The target is a protein from the Parcubacteria group, annotated as a MazF family transcriptional regulator. Its site combines hydrophobic strand residues with charged side chains and exposed loop backbone.

Target sequence: MHKAGTVILLPFPFTDMSGSKIRPALVVSGSTPGEDIVVVFISSKHSNIGKYDIVVEPSKQNGLKAPSVIKCAKIATLDKKIILGELGRLDSKILTQVKVRLTKVLELRHD

The starting binder is a 67-residue minibinder: MKIQESRKRRLRERKKAVERNFKEIQKDMPEAAKEFGFSEAAFKKMQKKAEDFFRFRLQKFEEKLKQ

Modelled complex:
Amino acid sequence: MHKAGTVILLPFPFTDMSGSKIRPALVVSGSTPGEDIVVVFISSKHSNIGKYDIVVEPSKQNGLKAPSVIKCAKIATLDKKIILGELGRLDSKILTQVKVRLTKVLELRHD
Amino acid sequence: MKIQESRKRRLRERKKAVERNFKEIQKDMPEAAKEFGFSEAAFKKMQKKAEDFFRFRLQKFEEKLKQ
């Protein structure tokens, strides 16, 4: 249902911590079977840009409203029922960059 | 017995944390809808998805507490 590249809203943090807020995340795998999706966290802060972070500008296509950071090292497997809404889709060039960063984060043999 | 009571107490504590979490999300929903430009229909859909998700989570605690 939710394809890789979909920008979604979900409750964050993903744990039972108090003070949860609705924040964007990027679907990086929505494959069946099962009811799980794999996401990476999207932050609106720029103060600490990490090695695997990608800065993304807001657009009507992606549904973000401020400059944001795709934190490719912040990966989670979640039940798709966590999805509270869809904002849009990430540009294909940026999604390709995300996939390259994920290959490095997961130490996959591709080089 | 004491082990089972300790287990159930921790489950009840986690259930309460989930309930508080749900209340915080409900408070944040109008702000999120405004921030991301949700229509009234999209906002109501978000509300229902949140209710369904937290009902699902709370149901899991109830099932475990019966064990």

The binder's first helix lies along target Asp16 and Ser20 to Arg23. Its Phe36 and loop residue Phe38 cover target Leu9 and Leu87, and its second helix meets target Pro11, Lys81, Ile82 and Leu84.

Every structure and binding outcome here comes from computation, not measurement. Each trial mutates the template, meaning the best design so far, and is judged against it.

## Trial 1

D28T with M29A probably causes a large impairment in predicted binding. In the template's first helix, Asp28 rests against target Lys21 and hydrogen-bonds to the backbone of target Ile22, whose side chain meets binder Met29. The variant has no reliable pose. Either the lost carboxylate or the reduced hydrophobic cover could be responsible.

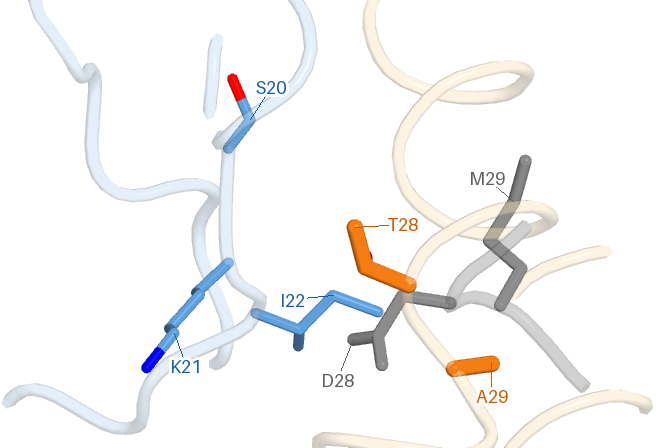
D28T and M29A beside target Ser20, Lys21 and Ile22, with old side chains gray, new ones orange and target residues blue. Throughout, dashed lines are the polar contacts of just the one model drawn; only those that persist from model to model count as bonds in the text.

## Trial 2

The pair E31D and F56R is predicted to be neutral for binding. Binder position 31 has no lasting contact either way. On the second helix, Arg56 lies against target Lys81 as phenylalanine does, but brings like charges together. New contacts with target Thr15, Asp16 and Ser18 may offset that cost. The template stays.

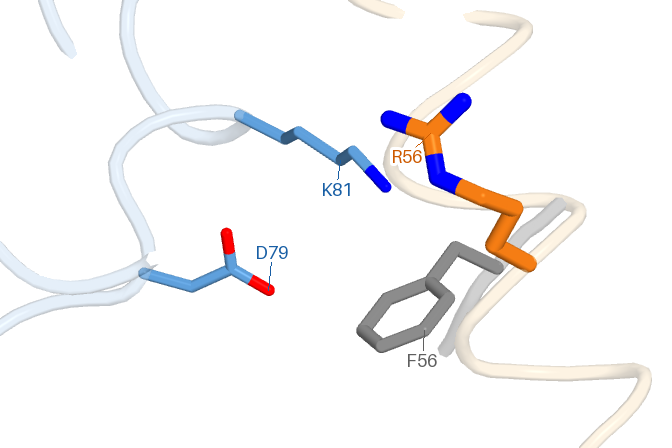
F56R near target Asp79 and Lys81.

## Trial 3

Should the binder carry D28W and F36W, its predicted affinity falls sharply. Tryptophan replaces both the aspartate that bonds to target Ile22 and the phenylalanine covering target Leu9 and Leu87. No dependable pose emerges. Neither spot is known to have room for the larger ring, so crowding is a possible cause.

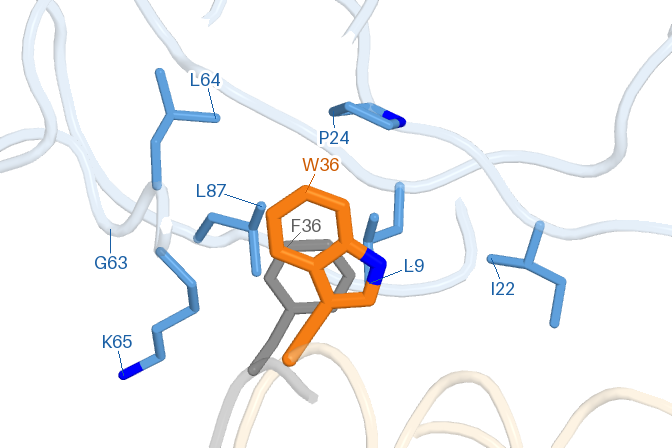
F36W among target Leu9, Ile22, Pro24 and Leu87.

## Trial 4

Introducing E35D and K49I greatly lowers predicted binding. The shorter Asp35 loses the salt bridge to target Arg23 and only grazes target Lys65. On the second helix, Ile49 keeps lysine's contact with target Leu84, but binder Phe56 leaves target Lys81. Although isoleucine seems a natural partner for leucine, the pair gains nothing overall.

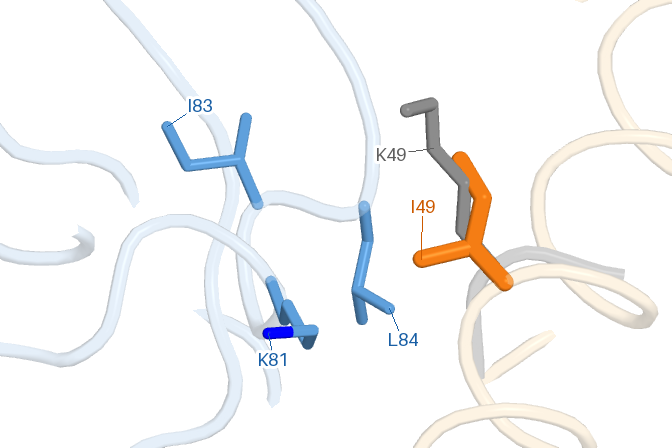
K49I beside target Lys81, Ile83 and Leu84.

## Trial 5

With N21I and F36W, association is strongly disfavored in the prediction. Isoleucine cannot make the side-chain hydrogen bond that binder Asn21 offers target Ser20, and tryptophan again enlarges the ring over target Leu9 and Leu87. The binder cannot be placed with confidence. F36W recurs as a suspect, though never alone.

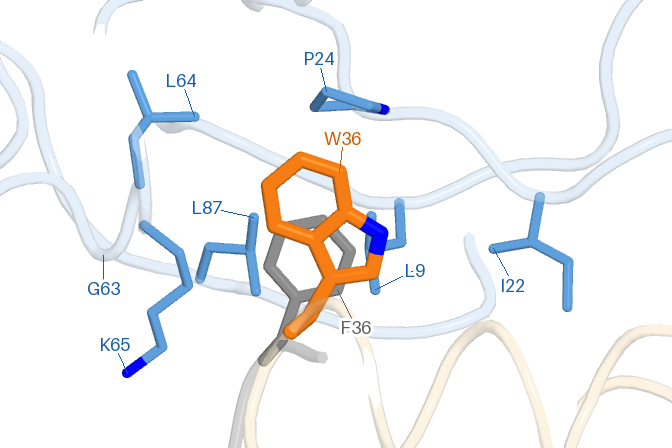
F36W with target Leu9, Pro24, Lys65 and Leu87.

## Trial 6

I25V with F61A leaves predicted binding roughly equivalent to the template's. Binder Ile25 touches target Pro11, Ser20, Lys21 and Ile22, whereas the smaller valine keeps only Ile22. Binder position 61 stays clear of the target. Covering target Ile22 may be the main job at position 25. The template is unchanged.

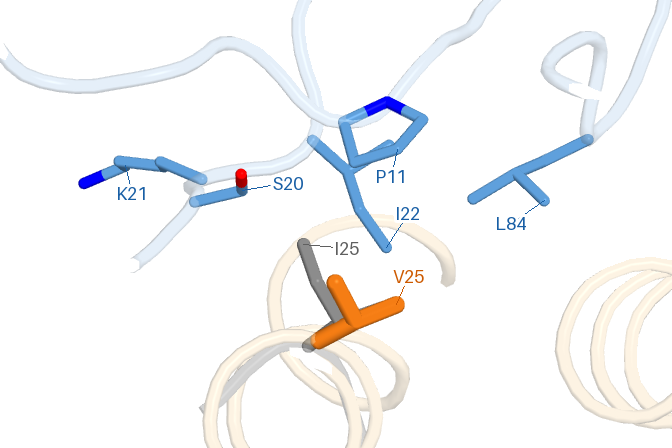
I25V facing target Pro11, Ser20, Lys21 and Ile22.

## Trial 7

R14Y, A32V and F36L together probably impair modelled binding severely. They remove the charge paired with target Asp16, add bulk against target Ile22, and take away the aromatic ring over target Leu9 and Leu87. With three first-helix contacts altered and no trustworthy pose, the cause cannot be assigned.

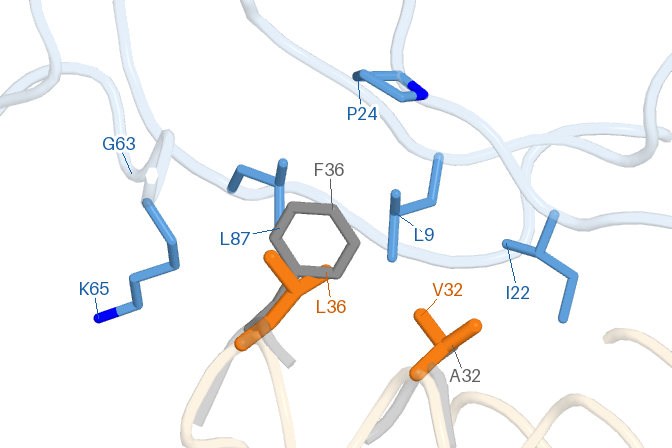
F36L and A32V near target Leu9, Ile22 and Leu87.

## Trial 8

K49G with F53Y is predicted to destabilize binding strongly. Gly49 has no side chain to lay against target Leu84, and glycine tends to weaken helices. Nearby, binder Phe53 touches target Pro11, Lys81 and Ile82, while Tyr53 retains only Lys81. The second helix seems less well seated, through either mutation or both.

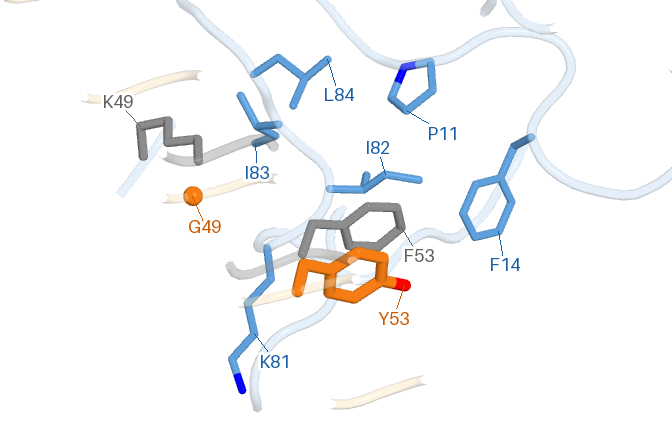
F53Y and K49G near target Pro11, Lys81, Ile82 and Leu84.

## Trial 9

If the binder carries E13L and E35Q, its computed affinity holds about steady. Binder position 13 makes no persistent contact. Neutral Gln35 gives up the salt bridge to target Arg23 and merely brushes target Lys65, while binder Glu24 gains target Ser18. The bridge appears dispensable, though the mutations are not adopted.

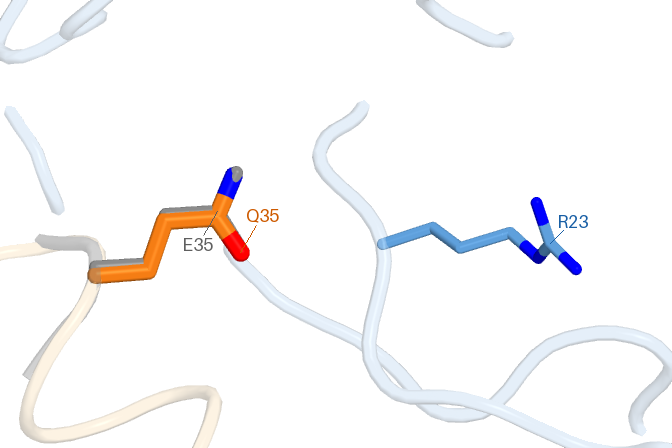
E35Q beside target Arg23.

## Trial 10

Introducing E35D and F38L leaves predicted binding essentially intact, and the template stays. Asp35 again loses target Arg23. In the binder's loop, Leu38 keeps target Leu9 but misses Leu87, while binder Met46 gains target Ile22. Since E35D is tolerated here, K49I becomes the likelier cause of the drop in trial 4.

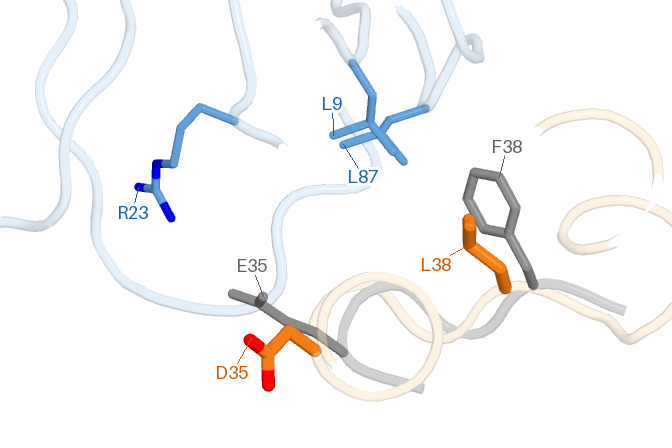
F38L and E35D near target Leu9, Arg23 and Leu87.

## Trial 11

For a binder with I25M, E35L and F53H, predicted association is far less favorable. Methionine puts a longer chain by target Ile22, leucine removes the charge facing target Arg23, and histidine brings polarity to target Pro11 and Ile82. The pose is uncertain. Earlier tolerance of charge loss at binder position 35 points tentatively toward the other two.

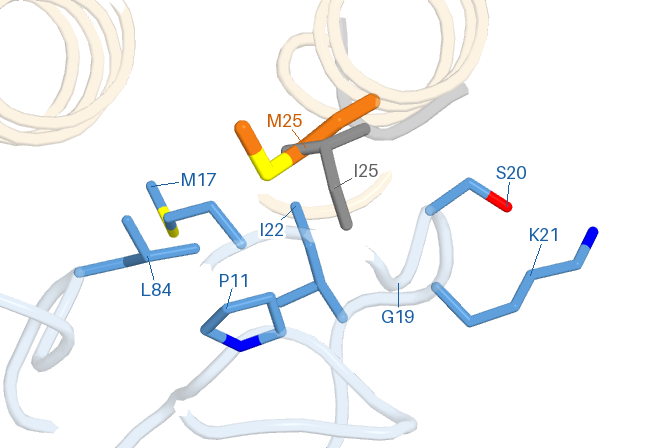
I25M among target Pro11, Ser20, Lys21 and Ile22.

## Trial 12

K49N with F56W gives better predicted binding than the template. Asn49 stays against target Leu84 and adds a hydrogen bond to its backbone, which isoleucine and glycine side chains cannot offer. The broader ring of Trp56 reaches target Asp79 as well as Lys81. Either gain may matter, and both mutations enter the template.

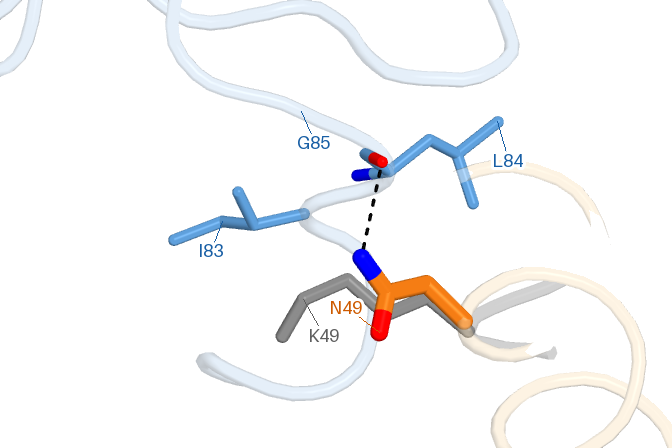
K49N beside target Ile83, Leu84 and Gly85.

## Trial 13

F54E with R57L is a probable impairment in the model. Binder position 54 has no stable contact before or after. Arg57 only skims target Phe14 in this template, whereas Leu57 settles against it, joined by binder Asn21, Phe22 and Tyr-free neighbor Phe53. However, first-helix contacts with target Gly19, Lys21 and Arg23 disappear, perhaps outweighing the new hydrophobic cluster.

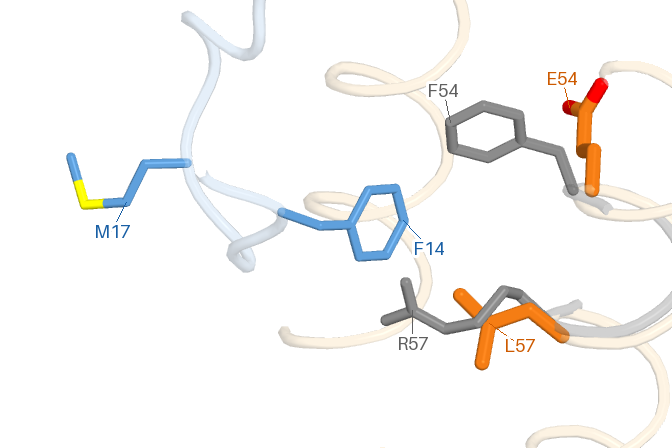
R57L and F54E near target Phe14 and Met17.

## Trial 14

The combination E24P, F36L and M46L is computed to be highly destabilizing for binding. Binder Glu24 hydrogen-bonds to the backbone of target Gly19 and Ser20, which proline cannot do, and proline may also kink the helix. The leucines alter packing on target Leu9, Pro24, Leu87 and Leu84. No convincing pose remains to separate these effects.

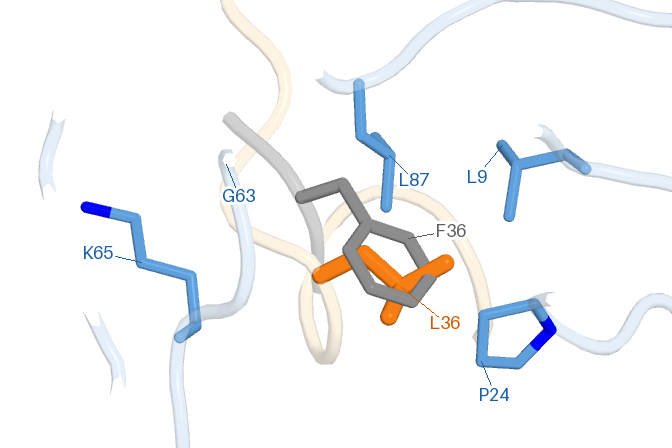
F36L near target Leu9, Pro24 and Leu87.

## Trial 15

Should the binder carry E35V, F38N and F54M, its expected affinity drops steeply. Valine cannot pair with target Arg23, and binder position 54 has no established contact to lose. Asn38 puts a polar amide where phenylalanine covers target Leu9 and Leu87. The pose is unreliable, but leucine's acceptance there suggests a need for hydrophobicity.

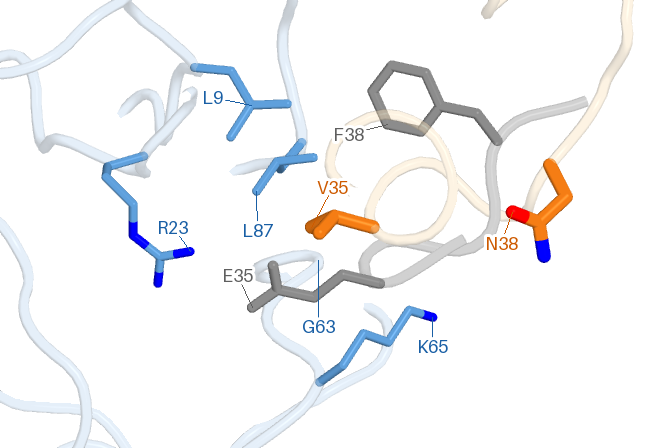
E35V and F38N, laid onto the template's pose, near target Leu9, Arg23 and Leu87.

## Trial 16

Introducing N21L and F36M lowers modelled binding by a wide margin. Leu21 trades the hydrogen bond to target Ser20 for contact with target Pro13 and Lys21. Met36 keeps target Leu9 and Leu87 but loses Pro24. Binder Glu24 leaves target Gly19 and forms a salt bridge with target Lys21, suggesting that the first helix shifts unfavorably.

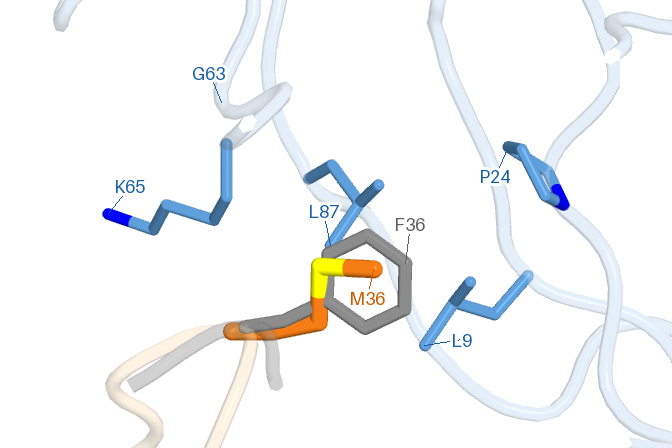
F36M near target Leu9, Pro24 and Leu87.

## Trial 17

With N49G and A50L, predicted association is heavily disfavored. Glycine removes the hydrogen bond and packing of binder Asn49 against target Leu84. Leucine adds bulk where binder Ala50 just reaches the same residue. The placement is uncertain, but both variants containing Gly49 fare badly, consistent with a need for a side chain there.

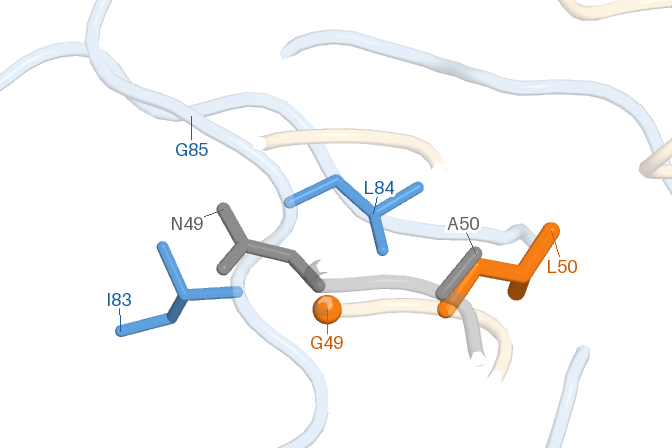
N49G and A50L beside target Ile83, Leu84 and Gly85.

## Trial 18

F43E, F53Y and F54Y together improve on the template's predicted binding. Binder position 43 remains off the interface. Tyr53 keeps target Lys81 and Ile82 and adds Pro11, which Tyr54 also reaches. Aromatic rings stack well on proline, a plausible reason for the gain. Binder Asn21 switches its hydrogen bond from target Ser20 to the Thr15 backbone. All three mutations enter the template, and the contrast with trial 8 suggests that Tyr53 depends on its neighbors.

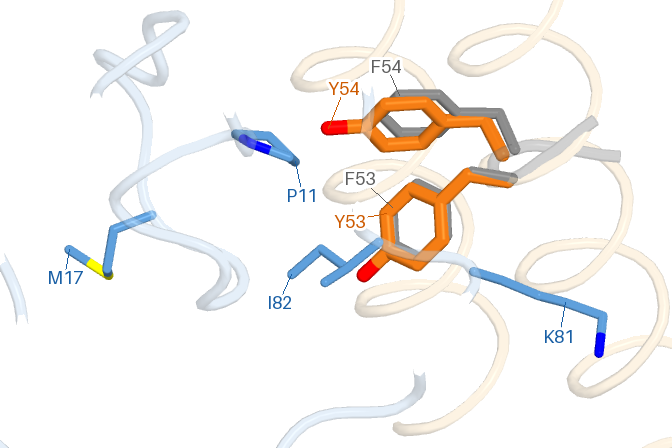
F53Y and F54Y near target Pro11, Met17, Lys81 and Ile82.

## Trial 19

A17Y with R57W probably brings a large loss of predicted binding. Binder Ala17 touches target Asp16, and in this template Arg57 forms a salt bridge with it. Tyr17 instead meets target Ser18, and Trp57 target Met17. Binder Asn21 and Glu24 lose their bonds to target Thr15 and Gly19, so the bulky rings may disturb the fit against this loop.

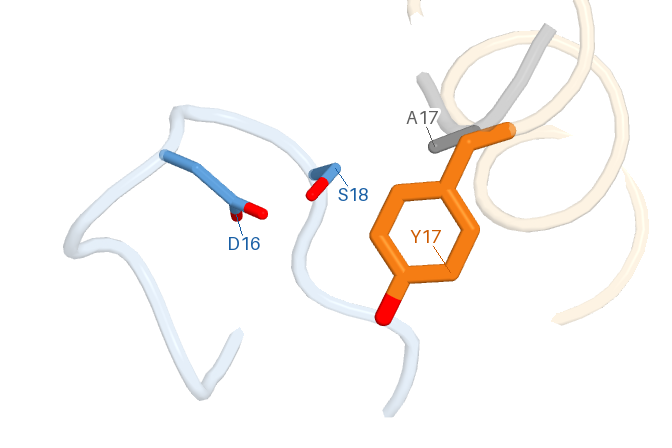
A17Y beside target Asp16 and Ser18.

## What the target wants

The best design, from trial 18, carries F43E, K49N, F53Y, F54Y and F56W. Its modelled interface is confident, and its predicted binding far exceeds the starting binder's.

Final sequence: MKIQESRKRRLRERKKAVERNFKEIQKDMPEAAKEFGFSEAAEKKMQKNAEDYYRWRLQKFEEKLKQ

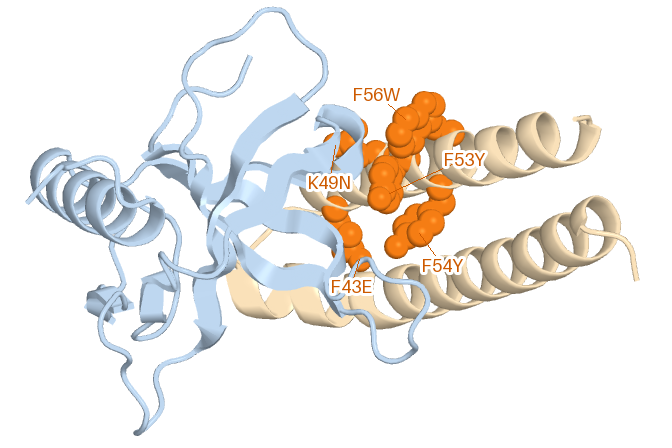
The final complex, with the target pale blue, the binder pale orange and side chains that differ from the start as orange spheres.

The predictions favor hydrophobic cover bordered by polar contacts, though no mutation is tested alone. Binder Ile25, Met29, Ala32 and Met46 surround target Ile22, while Phe36 and Phe38 cover target Leu9 and Leu87. Valine is tolerated at binder position 25 and leucine at 38, but every variant replacing Phe36 scores far lower in predicted binding.

On the second helix, the favored set is Asn49 for the backbone of target Leu84, Tyr53 and Tyr54 around target Pro11, and Trp56 across target Asp79 and Lys81. Along the first, binder Asn21, Glu24 and Asp28 supply hydrogen bonds to target backbone. Binder Arg14 and Arg57 pair with target Asp16, whereas the bridge from binder Glu35 to target Arg23 appears optional.

The predictions argue against glycine or isoleucine at binder position 49, a polar residue at 38, proline at 24, bulk at 17, and hydrophobic replacements for binder Asn21 or Arg57.